Student: The target is the CMP/dCMP-type deaminase domain of Haemophilus influenzae cytidine deaminase: DHQDDLINQAILAANQSHCPYSNSPHGIAILFKNGDMVTGRYAENAAFNPSLPALQTALNFAYLNDKKLSDIERIVMAEKALKLSHKTMAETLLSTLTSVELEYYSL

The starting design is an 88-residue minibinder: NIFIAMGILDAISIAFSKGMSKKEKRKAVEKQQKENLKLLKKSLIEMIYETSGNDKKKIKKKAKKAKKIIKEYKKGYEIILDIIDKMN

The predicted pose of the binder on its target:
């Protein structure tokens, strides 16, 4: 339970991760300037790579629902990084797409 | 295009890995593409139904967008495969 609704949404997405091999869930929540939100959850296969990172699922979801990258206000990742962390890769990808910096919440 | 970039990022480490022949790199990239496409397609289908319910018009519209995501993601893999083919 967290006072910041966007952080709470990222935590909920992390809890929905399919990560039976790494036990390192993470989730992404994106807040748009008009108040809309989207989330993305992580799904992995047995090799850990390839996997479907939460940022990718969140951006795919945004595209399917006609959200623009230029309208992003905030992006939060919630992650429990036991065996691996997706923080650096997400920061790297975001730096090529938007000036909005990743907010990170450790679980 | 962000979806092309996602395909490139998935495959780029294989292209520049040490200790693999050109042939081994091609096989590894193709295998990874197959597995990641399974995950991607499953995720997109779930998102379409979660946001569309049984509305056939919404499903059709979002399915068209999902096909574009898949197409552009595959282009990223094609770029990496082309790079591998041109390596010495």
């Amino acid at each position: 339970d967290h006072q910041d609704d966007l952080i709470n949404q990222a935590i909920l997405a992390a809890n929905q991760s399919h990560c039976p091999y790494s036990n390192s869930p993470h989730g992404i929540a994106i807040l748009f300037k008009n108040g809309d939100m989207v989330t993305g959850r992580y799904a992995e296969n047995a090799a850990f790579n390839p996997s479907l990172p939460a940022l990718q699922t969140a951006l795919n979801f945004a595209y399917l629902n006609d959200k623009k990258l230029s309208d992003i206000e905030r992006i939060v990742m919630a992650e429990k990084a036991l065996k691996l962390s997706h923080k650096t890769m997400a920061e790297t990808l975001l730096s090529t797409l938007t000036s909005v910096e990743l907010e990170y919440y450790s679980l | 295009n962000i979806f092309i970039a996602m395909g490139i990022l998935d495959a780029i480490s294989i292209a520049f890995s040490k200790g693999m022949s050109k042939k081994e790199k091609r096989k590894a990239v193709e295998k990874q593409q197959k597995e990641n496409l399974k995950l991607l397609k499953k995720s997109l289908i779930e998102m379409i139904y979660e946001t569309s319910g049984n509305d056939k018009k919404k499903i059709k519209k979002k399915a068209k967008k999902a096909k574009k995501i898949i197409k552009e993601y595959k282009k990223g893999y094609e770029i990496i495969l082309d790079i591998i083919d041109k390596m010495n």

How does it sit?

Tutor: Nothing here has been assayed; the structures and all effects on binding are a model's predictions. On binder helix 1, I2, F3 and M6 rest against the target's Q56, L59, N60, Y63 and L97. Helix 2 stretches from the loop around target P50 to target F61 and L64, and forms salt bridges with target R41. Helix 3 covers target Y63 and L64, its lysines reaching target N65 and D66. Each step makes substitutions in the template, the best binder so far.

Student: Binder Y73, on helix 3, grazes target Q56. How does Y73->R fare against the template?

Tutor: About equally in the prediction, so it isn't kept. Arginine hydrogen-bonds to Q56, but that may only repay the cost of ordering a flexible side chain.

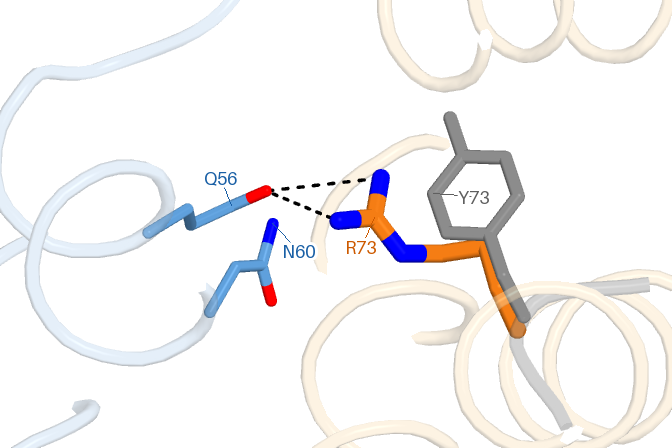
Y73->R near target Q56 and N60, with the old side chain gray, the new one orange and target residues blue. Here and below, any dashes link polar atoms that lie close in one sampled model; the description keeps to bonds found in a majority of the models.

Student: On helix 2, N36 skims target N45, P50 and S51, while M47 lies against target T57, N60, F61 and L64. I80, on helix 3, has no lasting contact. What does N36->A + M47->E + I80->A do to affinity?

Tutor: It raises predicted affinity slightly, and this becomes the template. A36 settles on target P50. E47 still touches target F61 and L64 and hydrogen-bonds to N65, while A80 stays uninvolved. A closer fit at the loop or the new bond could explain the gain, but their effects aren't separated.

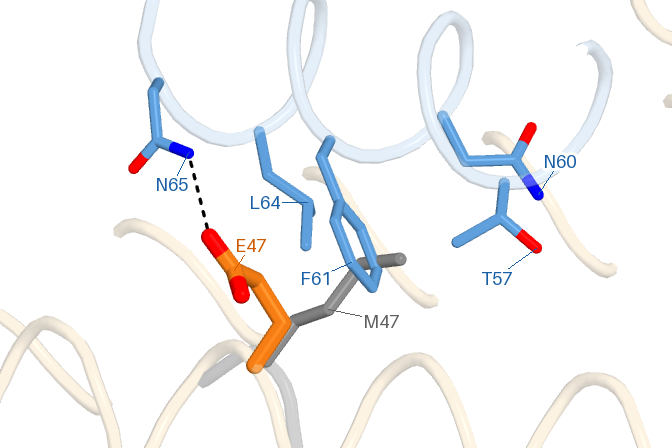
M47->E beside target T57, N60, F61, L64 and N65.

Student: I2 touches target L97, and S43, on helix 2, brushes target L52, T57 and F61. Is I2->W + S43->V an upgrade?

Tutor: No, it's a large predicted downgrade and is dropped. W2 lies on target L59 and N60, V43 meets target L52 and F61, and binder E47 loses its hydrogen bond. The bulky indole or the branched valine may shift how the helices sit.

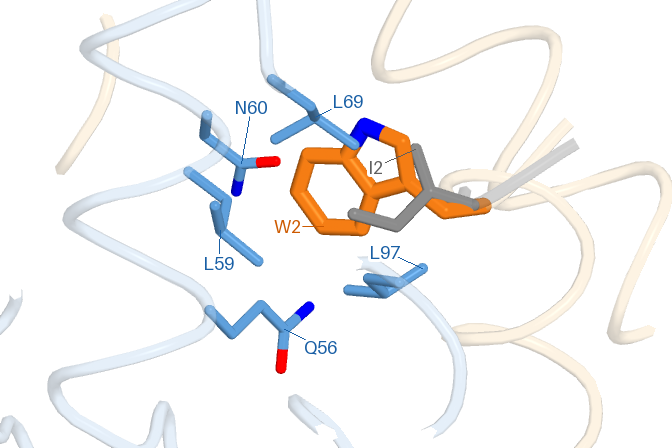
I2->W with target Q56, L59, N60, L69 and L97.

Student: L39, on helix 2, rests on the target's loop residues N45, S51 and L52. How does L39->V fare?

Tutor: About equally well in the model, so leucine stays. Valine still reaches N45 and L52, suggesting that a shorter hydrophobic side chain suffices.

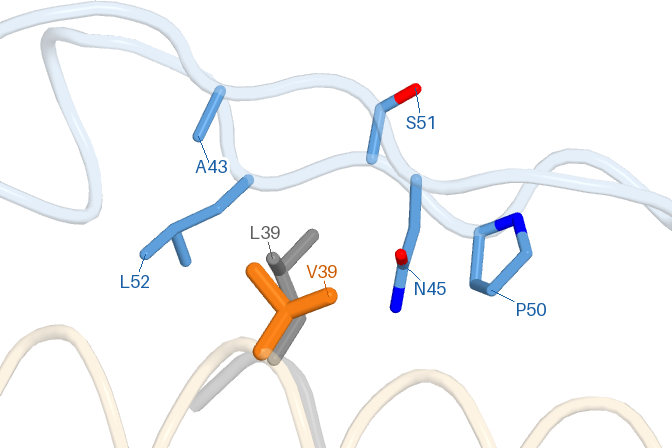
L39->V near target N45, S51 and L52.

Student: D10, on helix 1, and Y73 both lightly touch target Q56. What does D10->N + Y73->R do to affinity?

Tutor: It's predicted to raise it, and both carry forward. R73 hydrogen-bonds to Q56, N10 skirts target P50, S51 and Q56, and binder S13 gains a hydrogen bond to target N49. Arginine alone makes little difference on the starting design, so removing aspartate's charge may matter, by itself or in combination.

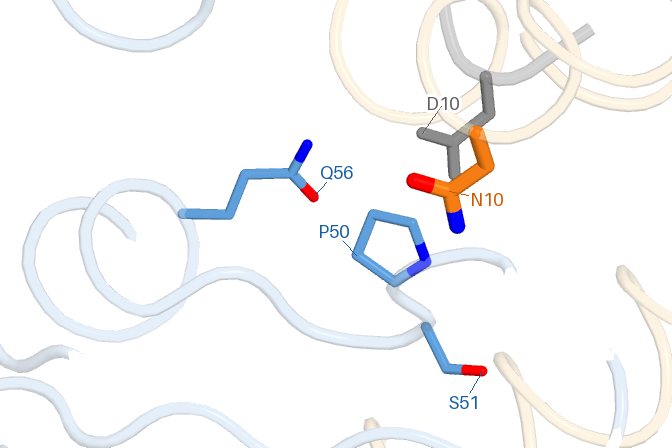
D10->N beside target P50, S51 and Q56.

Student: S13, on helix 1, now has that bond to target N49. Is S13->P an upgrade?

Tutor: Yes, a predicted upgrade, and it joins the template. Proline gives up the bond and nestles against N49. It often disrupts helices, but here its rigid ring may suit the target's loop.

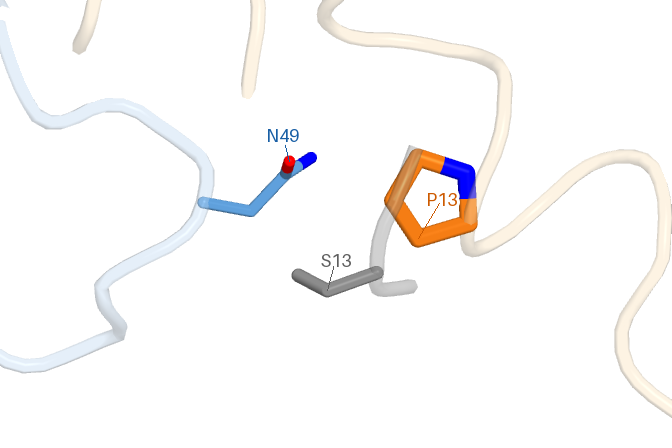
S13->P next to target N49.

Student: E47 touches target F61 and L64 and bonds to N65. I69, on helix 3, covers target N60, Y63 and L64. How does E47->Y + I69->Q fare?

Tutor: Far worse by prediction, so the template stands. Y47 keeps glutamate's partners. Q69 hydrogen-bonds to the backbone of target N60 but leaves L64, as does binder L44. Reduced hydrophobic cover or tyrosine's bulk could be responsible.

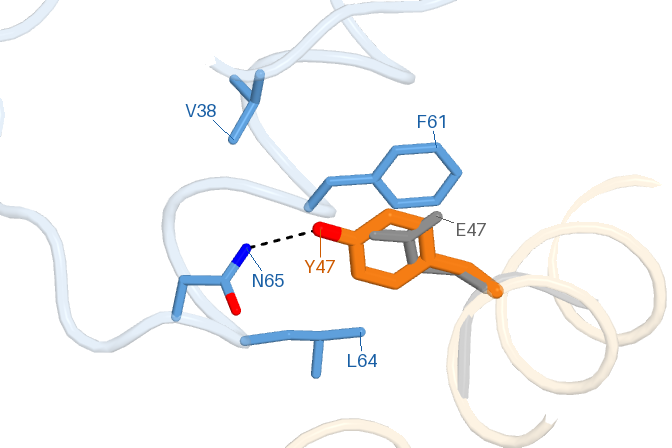
E47->Y among target V38, F61, L64 and N65.

Student: Binder K61, on helix 3, forms a salt bridge with target D66. What does K61->Y do to affinity?

Tutor: It leaves computed affinity about unchanged and isn't adopted. Tyrosine leans on D66 and hydrogen-bonds to it, perhaps making up for the lost charge pair.

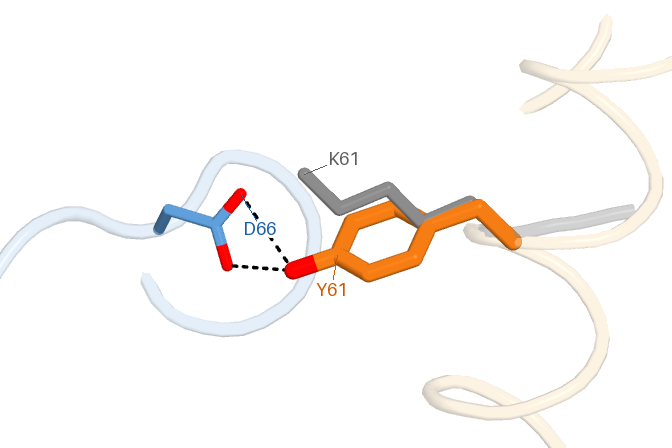
K61->Y beside target D66.

Student: I2 now contacts target L69 and L97; E47 meets target F61, L64 and N65; K61 pairs with target D66. Is I2->F + E47->V + K61->N an upgrade?

Tutor: No, the model makes it a steep downgrade, and it's discarded. F2 moves to target L59, V47 keeps its packing but cannot bond to target N65, and N61 loses touch with the target. Several anchors change together, so none can take the blame alone.

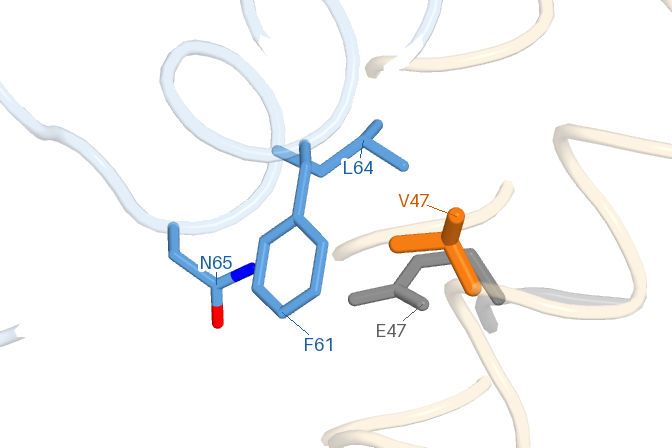
E47->V with target F61, L64 and N65.

Student: L9, on helix 1, grazes target Q56. On helix 2, Q32 bonds to target N49 and rests on it and P50, while Y49 has no stable contact. How does L9->Q + Q32->H + Y49->K fare?

Tutor: Slightly worse in the prediction, so nothing is kept. Q9 hydrogen-bonds to target Q56 and the backbone of M89, and H32 retains the N49 bond. However, binder positions 32, 35 and 36 all leave target P50, which may outweigh the added bonds.

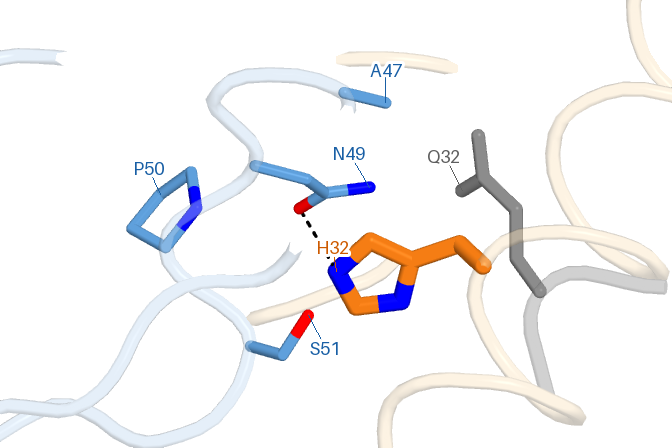
Q32->H near target A47, N49, P50 and S51.

Student: K62, on helix 3, hydrogen-bonds to target N65. What does K62->T do to affinity?

Tutor: It lowers predicted affinity, so lysine stays. Threonine touches target L64 instead, and binder E47 loses both L64 and N65. Lysine's reach probably supports the polar network around target N65.

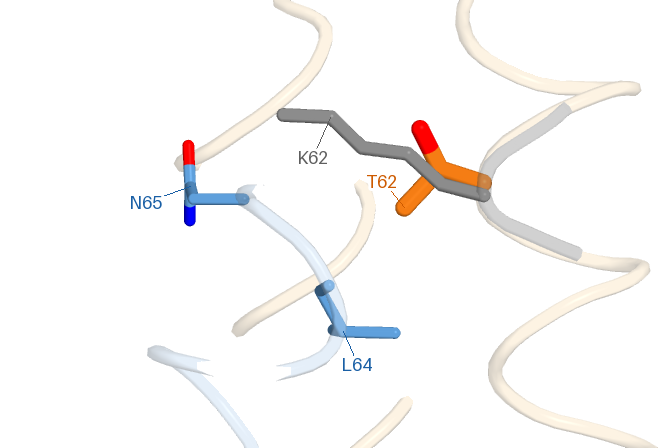
K62->T beside target L64 and N65.

Student: N1, at the binder's tip, makes no steady contact. L9 brushes target Q56, and E35, on helix 2, lies on target P50. Is N1->S + L9->Q + E35->Q an upgrade?

Tutor: No, it's a computed downgrade, and the template holds. S1 stays free, Q9 bonds to target M89's backbone, and Q35 keeps target P50. Binder A36 leaves that proline and binder K61 loses its salt bridge, so the cost may be indirect.

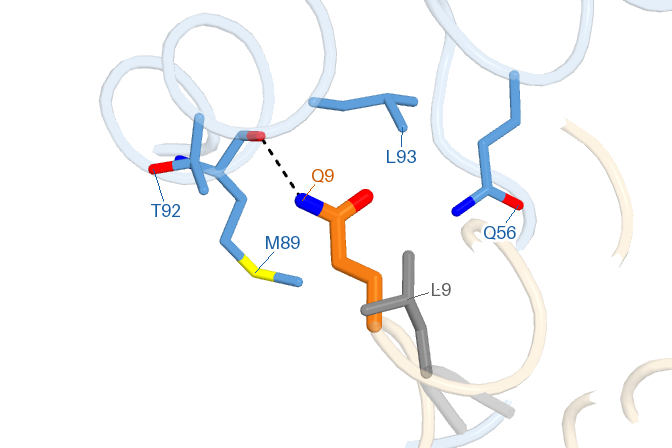
L9->Q with target Q56, M89, T92 and L93.

Student: G7, on helix 1, has no regular target partner, and L9 only skims target Q56. How does G7->A + L9->Q fare?

Tutor: The prediction puts it about level, and it isn't carried forward. A7 finds no partner either. Q9 again bonds to target M89's backbone and binder N10 gains hydrogen bonds, but binder Q32 leaves target N49 and P50. The changes may cancel.

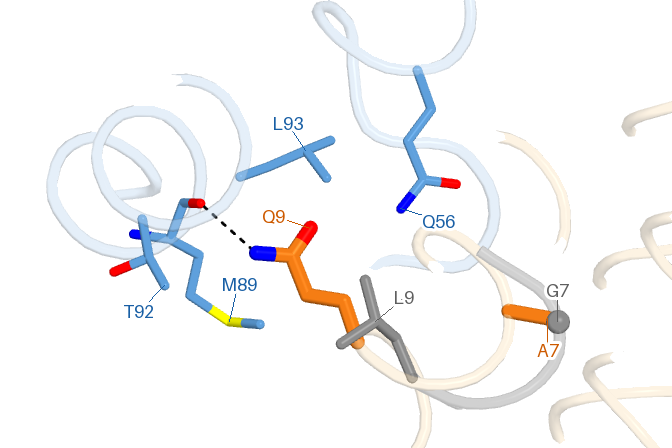
G7->A + L9->Q with target Q56, M89, T92 and L93.

Student: With L9 close to target Q56 and Q32 on target N49 and P50, what does L9->Q + Q32->H do to affinity?

Tutor: Modelled affinity is about the same, so the template remains. Q9 bonds to target Q56 and M89, while H32 touches target N49 without a bond and packing on P50 is lost. The version that includes Y49->K is slightly worse, hinting that binder Y49 helps a little, perhaps within the fold.

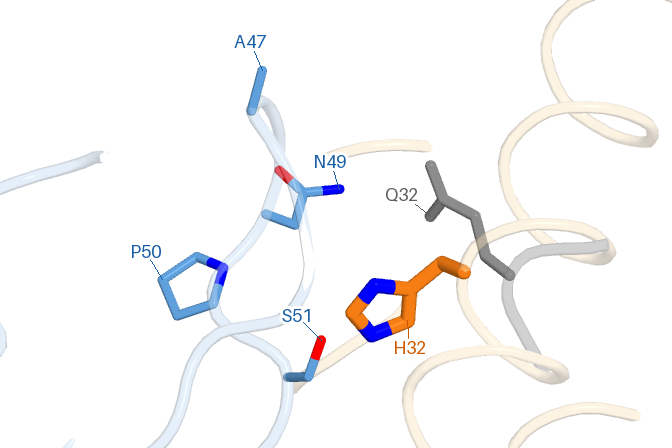
Q32->H beside target A47, N49, P50 and S51.

Student: P13 rests on target N49, E47 meets target F61, L64 and N65, and R73 bonds to target Q56. Is P13->R + E47->T + R73->N an upgrade?

Tutor: No, it's predicted to be a major downgrade and is set aside. R13 turns to target M89, T47 keeps its packing without the N65 bond, and N73 hardly reaches Q56. Losing proline's fit and shortening two hydrogen-bonding side chains could all contribute.

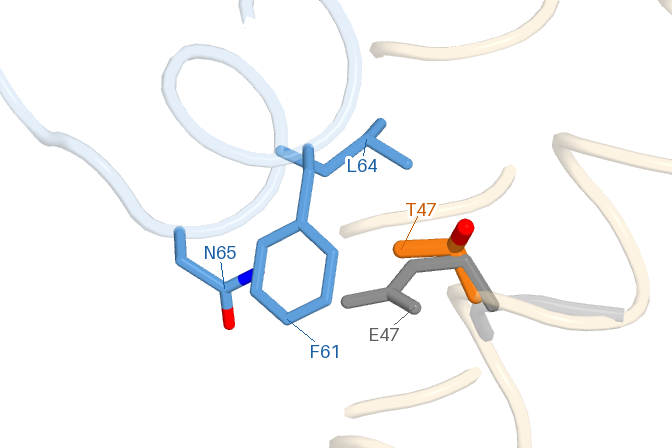
E47->T near target F61, L64 and N65.

Student: M6 lies against target Q56 and L59. L40, on helix 2, grazes target L52 and N60, and A66, on helix 3, grazes target L64. How does M6->T + L40->I + A66->Y fare?

Tutor: Much worse in the model, so none is kept. T6 trades target L59 for L93, I40 meets target L52, and Y66 still scarcely touches target L64. Threonine and isoleucine branch near the backbone and may fit these helices poorly, or tyrosine may crowd the fold; the contacts don't settle it.

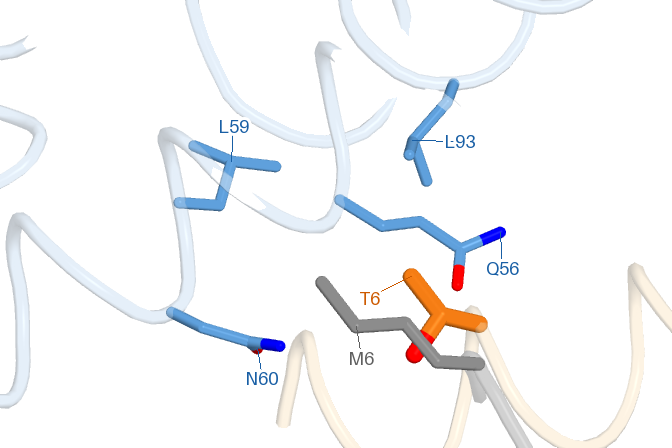
M6->T among target Q56, L59, N60 and L93.

Student: E35 sits against target P50. What does E35->Y do to affinity?

Tutor: It's expected to lower it, so glutamate stays. Tyrosine also touches P50, but binder Q32 loses its hydrogen bond to target N49. The larger ring possibly disturbs the fit along this loop.

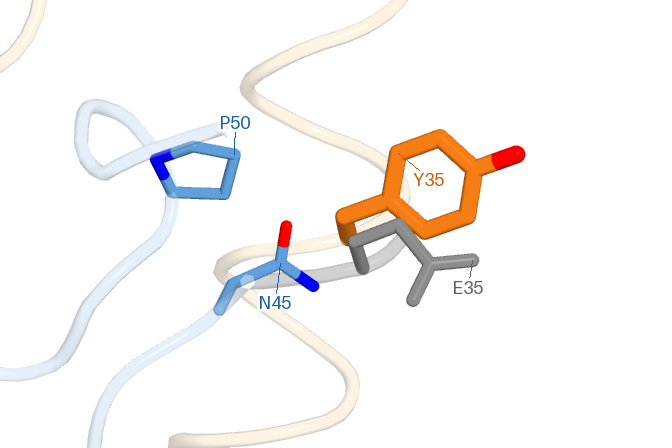
E35->Y beside target N45 and P50.

Student: E47 lies on target F61 and L64 and bonds to N65. Is E47->Q an upgrade?

Tutor: No, it's a predicted sideways move and isn't adopted. Glutamine keeps the packing and bonds to target T57's backbone instead. That suggests the negative charge is dispensable.

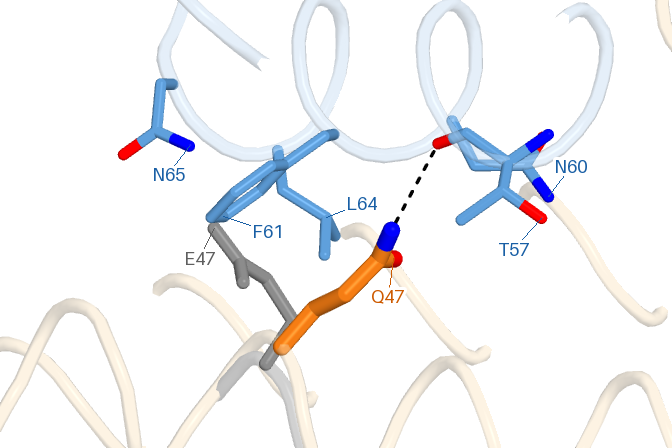
E47->Q with target T57, N60, F61, L64 and N65.

Student: Which design is best overall?

Tutor: The one carrying D10->N + S13->P + N36->A + M47->E + Y73->R + I80->A. It's predicted to bind far better than the start, and its interface is modelled with confidence. Its sequence is: NIFIAMGILNAIPIAFSKGMSKKEKRKAVEKQQKEALKLLKKSLIEEIYETSGNDKKKIKKKAKKAKKIIKERKKGYEIALDIIDKMN

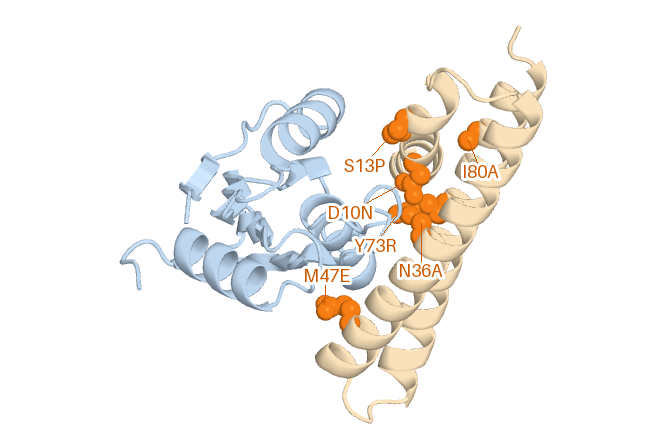
The final complex, with the target pale blue, the binder pale orange and side chains that differ from the start as orange spheres.

Student: What does this target want from a binder?

Tutor: The predictions favor hydrophobic cover over the target's L59, Y63, L64, L69 and L97, supplied by binder I2, F3, M6, L44 and I69. Around that patch they favor long polar side chains: E46 for target R41, E47 and K62 for target N65, K61 and K65 for target D66, and R73 for target Q56. Glutamine at binder position 47 or tyrosine at 61 serves about as well.

At the target's N49 to S51 loop, they favor a close fit from binder P13, Q32, E35, A36 and L39, with a neutral N10 alongside. Only proline's benefit is shown in isolation.

They argue against threonine at binder position 62 and tyrosine at 35. Aromatics at 2, short branched residues at 6 or 47, and glutamine at 69 are also suspect, though seen only in combinations. Extra hydrogen bonds from Q9 bring no predicted gain in variants that also loosen the hold on the target's loop.